Mutating a nanobody against a PIN domain-containing protein

An aspartate, set between two isoleucines in a loop, was the most distinctive residue of the site examined here. The target was a PIN domain-containing protein from Gammaproteobacteria, possibly one domain of a longer chain, and the binder was a 125-residue nanobody.

Target sequence: MTQAQWVVDASALLAAIHNEPGGTYVQQSIDHCVISAVNWSEVLQKLDKSGVEVNKIDTSLKALGLTVTNFTEEDAHLSASLWATCKVLGLSLADRACLATAIRLRTKVITADHAWKKLEIDIQIHLIR

Starting nanobody: QVQLVETGGGLVQAGGSLRLSCAASGRTFSDLAMAWFRQAPGTEREFVALIMRYGKTKYADSVKGRFVISRDNDKNMAYLQMNSLKSEDTAIYYCGATDSIIFSPRIPPETFAYWGQGTQVTVSS

The two are predicted to dock like this:
């Protein structure tokens, strides 16, 4: 893995899948995108609920270069450390899993959620819209 | 593995300005968050200002609007511009560095692994 990678949350990836405003950024860079298995489960659940062929989307996105990464014990520790900072903004455990993944991989995070700009955390946060 | 050296301290009249500099060596400066703390005799080391690797800043309420922290990654320098100085700003000022990415709402000195020797700032009336 020699090219730059960055982490997406569920909102950013769903925007790409559904052609929502800002989703083009993720579509055009899907081969740079990493998603935590925790956030991947959120994406798959929403697609299944809406009647989308989940296995087909899974195969297609991975063929385009999307990387799904495991939620590790290190990510669990980082997620716990993030609780105090994240609770004031109402961010979930799944949001903290995404942030933990970005910290572990030392890369930026891509999201549609403007609340993340208020985080006092030393990573780059890219808002797609 | 990081060495920090503060300069720019001294005696200044109330209402005046000083600029503190912190020179870093030994490891990639752009990978570090930088902070200034200060300590007056008989008090605990007090947070003054933080600048994160990507430029986000935080200030203690007591200095907000008067002090500006900045960094120059090309020169491996952090700076504290202190304006409108008051006698209560008299203290030894310490430059601190950390590779931490998560910061609590309070920023305790324990967050910082590397410290300079300190530089004295004295504000006379």

All structures were modelled, and every statement about binding rested on a predicted score for the interface, with nothing measured. Residues were numbered sequentially along each chain, without an antibody scheme. Each design added a mutation to the baseline, the best sequence up to that point. The first baseline was the starting nanobody, which could not be placed on the target with confidence.

(1) Mutating isoleucine 102 to methionine, in the binder's CDR3, reduced predicted binding. Neither version had a reliable pose, so the effect of the more flexible side chain could not be traced to a contact.

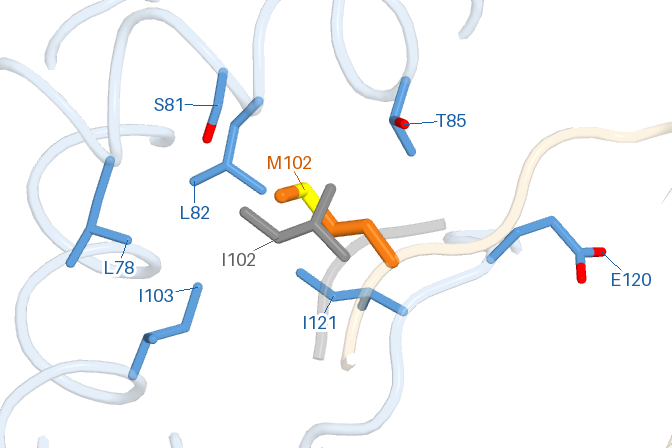
Isoleucine 102 to methionine near target Leu82, Ile103 and Ile121, with the old side chain gray, the new one orange and target residues blue. Only one of the repeated predictions is pictured each time, with dashes for its possible hydrogen bonds; the description keeps to bonds found in a majority of the models.

(2) Changing isoleucine 102 to proline was computed to be unfavorable. Proline restricts the backbone and removes its amide hydrogen, but the complex was too uncertain to show whether either mattered.

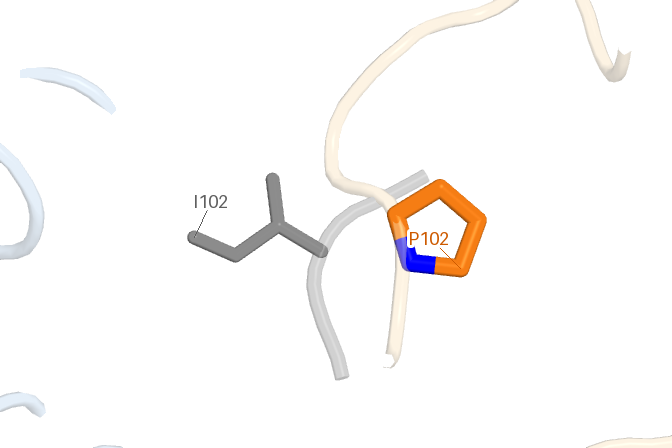
Isoleucine 102 to proline, with the old binder overlaid on the new pose and no target residue close enough to draw.

(3) In CDR2, arginine 53 to asparagine underperformed in silico. The mutation replaced a long, positive side chain with a short, neutral one, and the binder's placement remained unresolved.

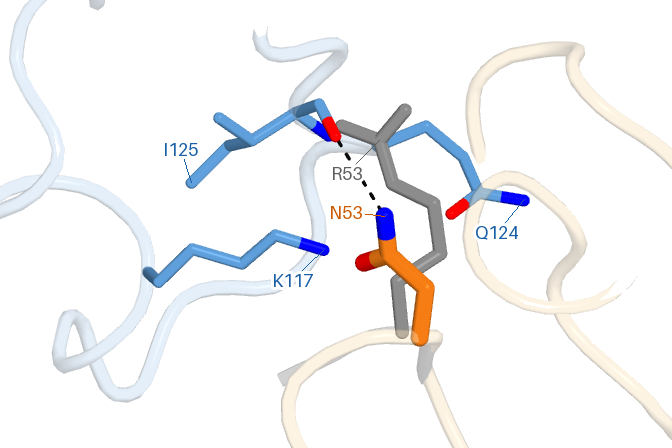
Arginine 53 to asparagine, overlaid on the new pose, with target Lys117, Gln124 and Ile125.

(4) The neighboring CDR2 mutation, tyrosine 54 to aspartate, was inferior by the score. An aromatic ring gave way to a small acid, with no trustworthy contacts before or after to explain the result.

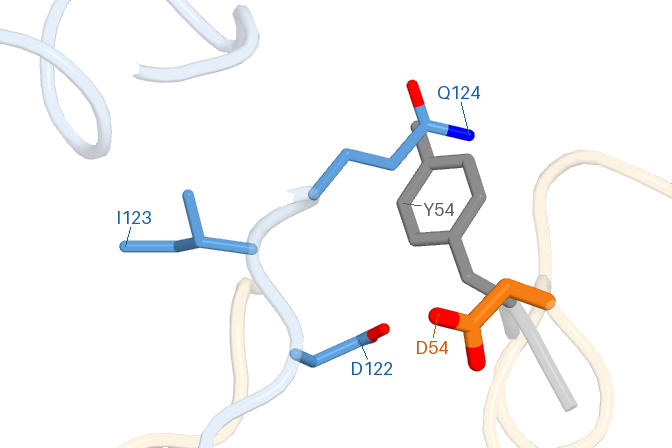
Tyrosine 54 to aspartate, with target Asp122, Ile123 and Gln124.

(5) With phenylalanine 103 to leucine, in CDR3, predicted binding was reduced. The position stayed hydrophobic but lost its ring, and the model still offered no dependable pose.

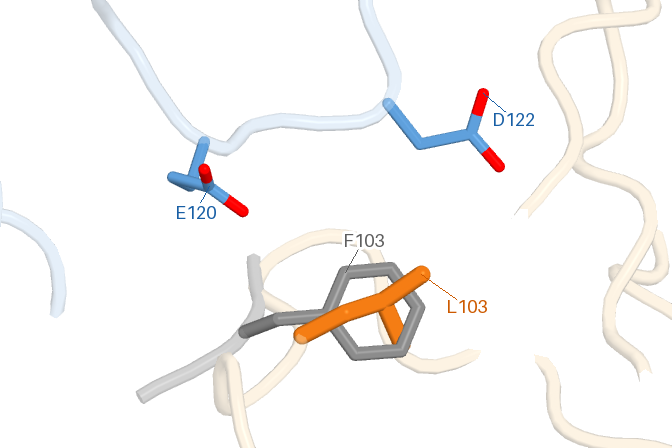
Phenylalanine 103 to leucine, with target Glu120 and Asp122.

(6) Tyrosine 54 to arginine was computed to be unfavorable. Neither charge at this position had therefore improved on tyrosine, although the uncertain placement left the reason open.

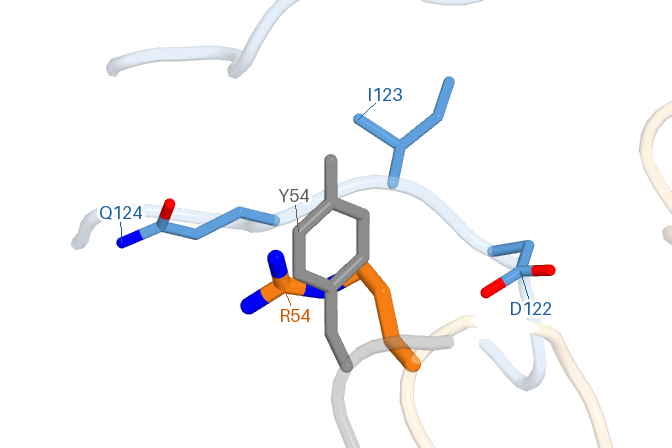
Tyrosine 54 to arginine, with target Asp122, Ile123 and Gln124.

(7) The design that changed methionine 52 to isoleucine, in CDR2, underperformed in silico. Exchanging a flexible hydrophobic chain for a branched one yielded no interface firm enough to interpret.

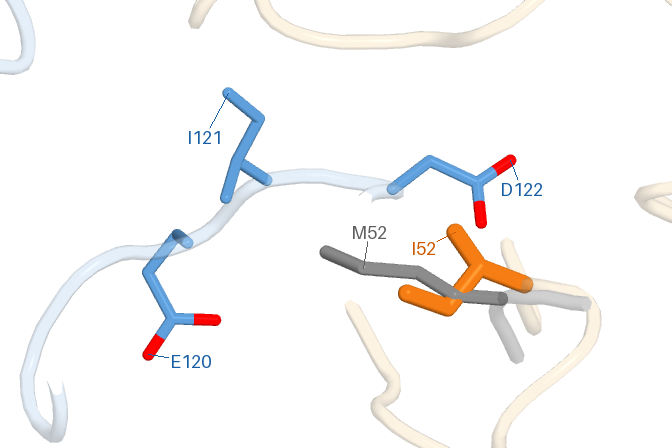
Methionine 52 to isoleucine, with target Glu120, Ile121 and Asp122.

(8) Phenylalanine 103 to histidine greatly improved predicted binding and became the baseline. The binder now had a confident pose, in which its His103 packed against target Ser81, Leu82, Ile103 and Ile121, between the helices and the loop. Its side chain hydrogen-bonded to target Ser81, and its backbone to target Thr85. Histidine probably suited this partly polar, partly hydrophobic spot because it offers both a flat ring and hydrogen-bonding nitrogens, a combination that phenylalanine and leucine lack.

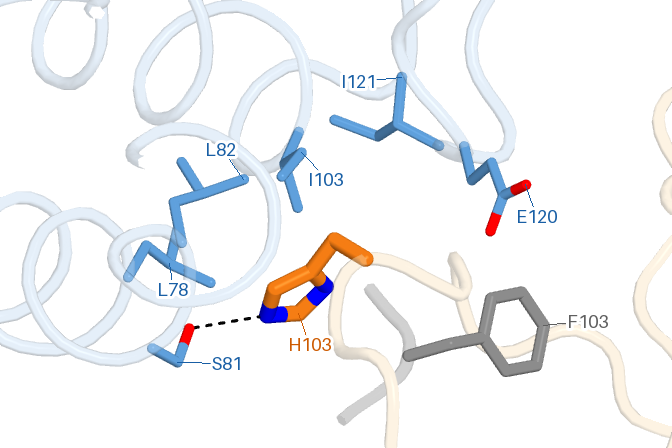
Phenylalanine 103 to histidine, overlaid on the new pose, with target Ser81, Leu82, Ile103 and Ile121.

(9) Proline 105 to isoleucine, further along CDR3, was inferior by the score. Proline had rested against target Ala84. Isoleucine touched both Ala84 and Thr85, but binder His103 no longer packed against target Ser81. The rigidity of proline may have helped to position the histidine, a role apparently worth more than the added contact.

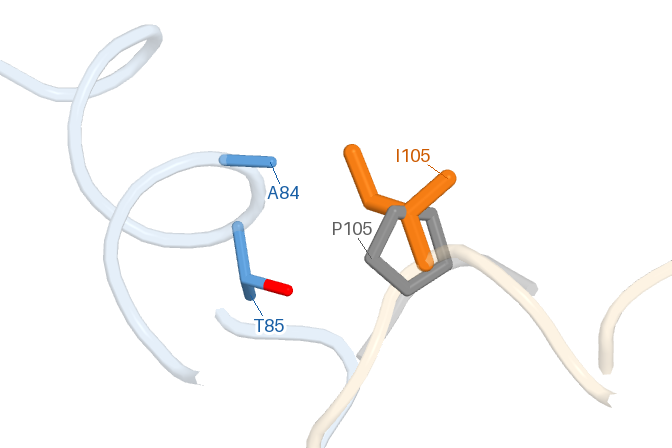
Proline 105 to isoleucine, with target Ala84 and Thr85.

(10) After the CDR3 mutation of aspartate 99 to serine, predicted binding was essentially unchanged, and the baseline was retained. Both residues hydrogen-bonded to target Arg106 through their backbone, which may explain why the side chain mattered little. Binder Arg53 and Tyr54 gained hydrogen bonds with target Asp122, without evident benefit.

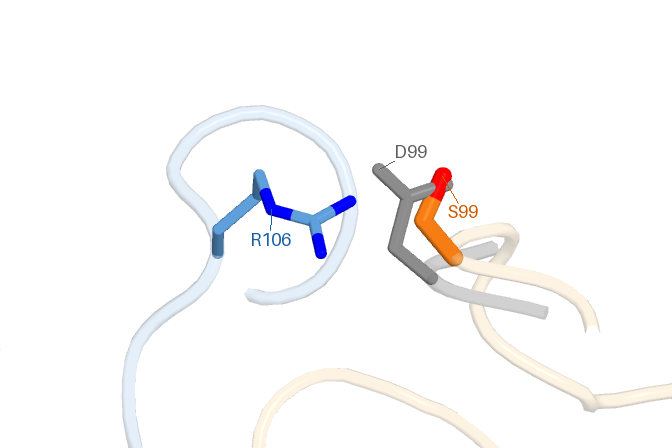
Aspartate 99 to serine, with target Arg106.

(11) Shortening isoleucine 101 to valine, in CDR3, reduced predicted binding. Isoleucine had packed against target Ile103, Arg106, Asp122 and Ile123, whereas valine reached only Ile103 and Asp122. The missing carbon seemed to leave this space underfilled, and a new hydrogen bond from the backbone of binder Tyr54 to target Asp122 did not compensate.

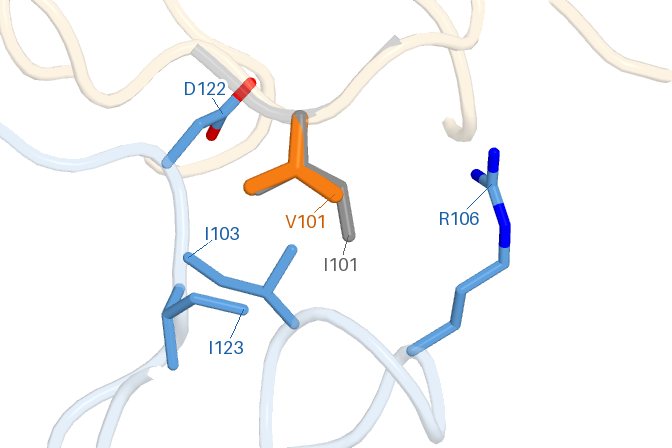
Isoleucine 101 to valine, with target Ile103, Arg106, Asp122 and Ile123.

(12) Serine 104 to glutamate, in CDR3, outperformed the baseline in silico and was carried forward alongside His103. Serine had only grazed target Ser81 and Thr85, while glutamate packed against Ser81. No salt bridge appeared, so the gain plausibly came from the longer side chain's reach to the helix.

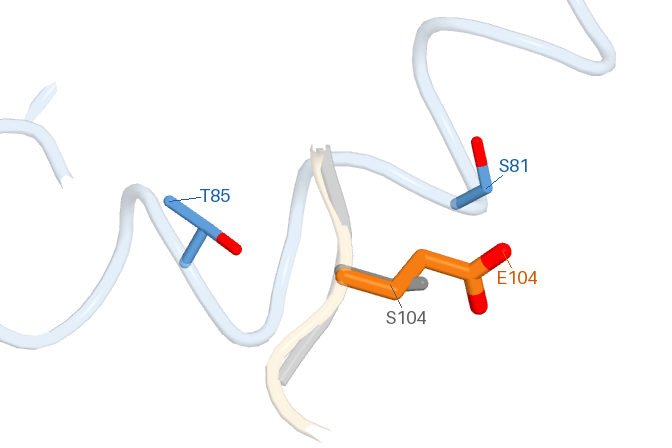
Serine 104 to glutamate, with target Ser81 and Thr85.

(13) Tyrosine 54 to glutamate was computed to be strongly unfavorable. Tyrosine had lain against target Ile123 and Gln124, and with glutamate the pose became unreliable. Lost hydrophobic packing could account for this, as it might for the earlier aspartate and arginine, and repulsion from target Asp122 may have added to the cost.

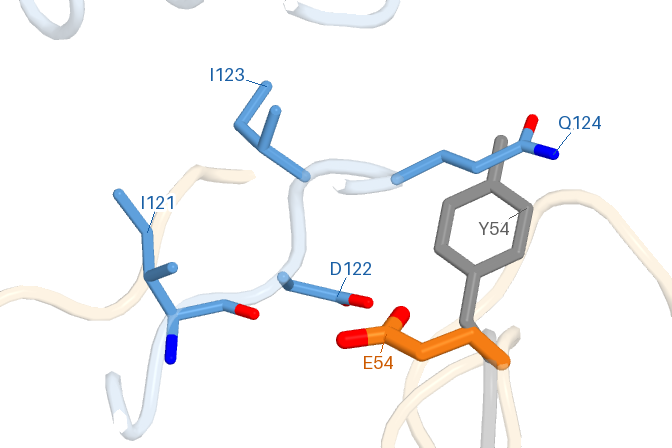
Tyrosine 54 to glutamate, overlaid on the earlier pose, with target Asp122, Ile123 and Gln124.

(14) Tyrosine 54 to isoleucine was superior by the score and joined His103 and Glu104 in the baseline. Isoleucine kept the contact with target Ile123, gave up Gln124, and both packed against Asp122 and hydrogen-bonded to it through its own backbone. Binder Arg53 gained a hydrogen bond to the Asp122 backbone. Meanwhile, binder Met52 lost its packing against target Glu120, and binder Lys56 lost both a hydrogen bond to the backbone of target Lys117 and its packing against Leu119. Because similar new hydrogen bonds had brought no benefit in design 10, the closer fit of a compact hydrophobic side chain seemed the likelier explanation.

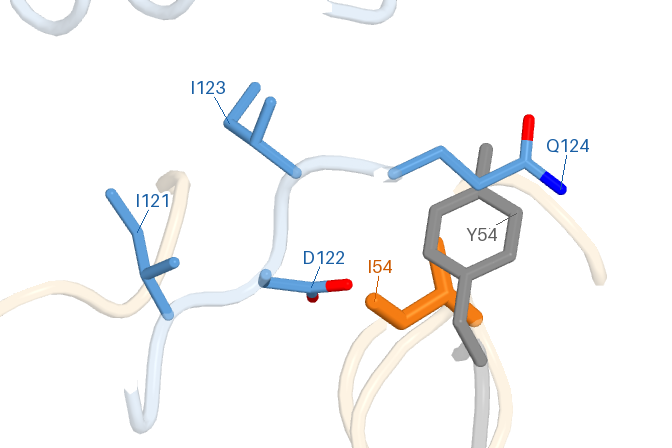
Tyrosine 54 to isoleucine, with target Ile121, Asp122, Ile123 and Gln124.

(15) Predicted binding was sharply reduced by histidine 103 to aspartate. The histidine's hydrogen bonds to target Ser81 and Thr85 and its packing among Leu82, Ile103 and Ile121 gave way to an uncertain pose. Polarity alone was apparently insufficient, since aspartate lacks the ring and would bring a charge into largely hydrophobic surroundings.

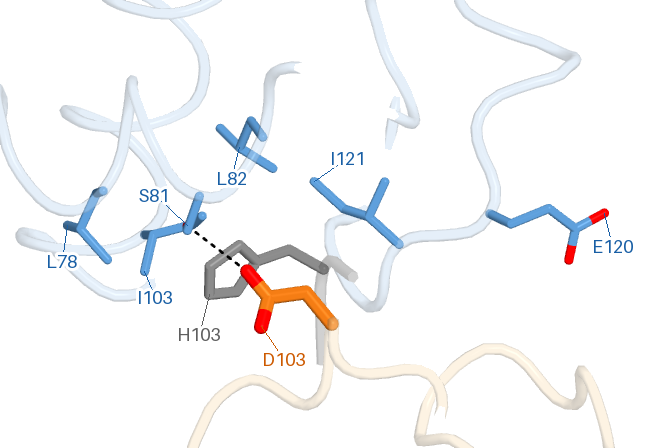
Histidine 103 to aspartate, with target Ser81, Leu82, Ile103 and Ile121.

(16) In CDR1, alanine 33 to tyrosine underperformed by a wide margin in silico. Alanine had made only glancing contact with target Asp122, and with tyrosine the binder could no longer be placed reliably. The large ring probably crowded the space around that aspartate.

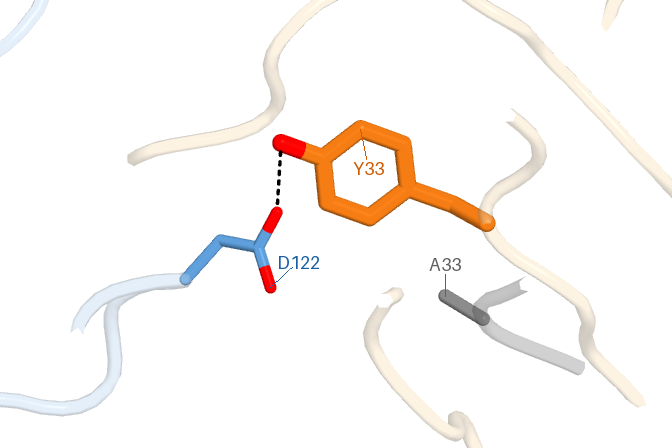
Alanine 33 to tyrosine, with target Asp122.

(17) Arginine 53 to proline was far inferior by the score. Despite lying near the like charge of target Arg106, the arginine had formed a salt bridge with target Asp122, packed against it, and made hydrogen bonds involving the backbone of each residue. Proline offers neither the charge nor a backbone amide hydrogen, which may explain why confidence in the pose was lost.

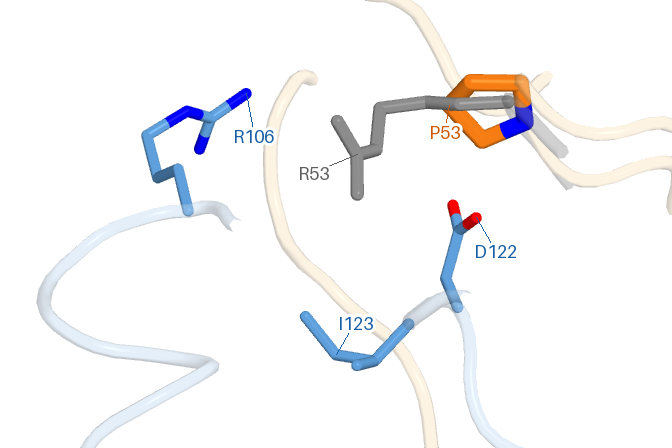
Arginine 53 to proline, overlaid on the earlier pose, with target Arg106, Asp122 and Ile123.

The best sequence overall was design 14, which combined phenylalanine 103 to histidine, serine 104 to glutamate and tyrosine 54 to isoleucine. It had a confident modelled interface and far outperformed the starting nanobody in silico.

Final nanobody: QVQLVETGGGLVQAGGSLRLSCAASGRTFSDLAMAWFRQAPGTEREFVALIMRIGKTKYADSVKGRFVISRDNDKNMAYLQMNSLKSEDTAIYYCGATDSIIHEPRIPPETFAYWGQGTQVTVSS

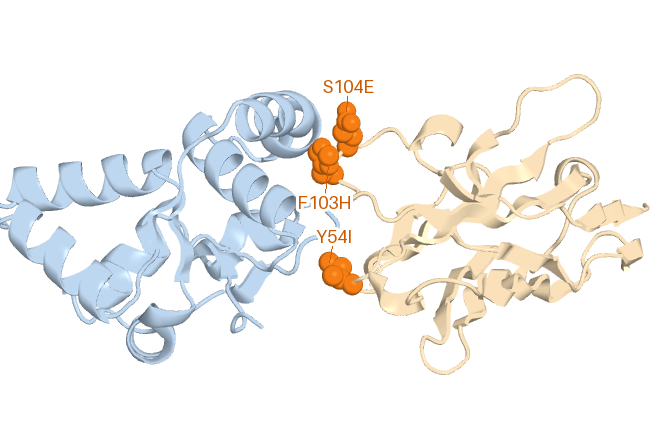
The final complex, with the target pale blue, the binder pale orange and the side chains that differ from the start as orange spheres.

The predictions favored a binder that held the target's helices and the adjoining loop together. On the helical side, they favored a neutral, hydrogen-bonding ring at binder position 103, supported by the reach of Glu104 and the rigidity of Pro105, with a full-sized isoleucine at 101 spanning target Ile103 and Ile123. On the loop, target Asp122 was the focus, met by a positive side chain at binder position 53, a compact hydrophobic one at 54, packing from Met52 and a backbone-to-backbone hydrogen bond from Ile102. Binder Lys58 added a salt bridge to target Glu120, and Lys56 a hydrogen bond to the backbone of target Leu119, although neither lysine was varied. Position 99 tolerated serine. The predictions disfavored charge at 54, an acidic or purely hydrophobic residue at 103, a shorter side chain at 101, bulk at 33, and the loss of Arg53 or Pro105.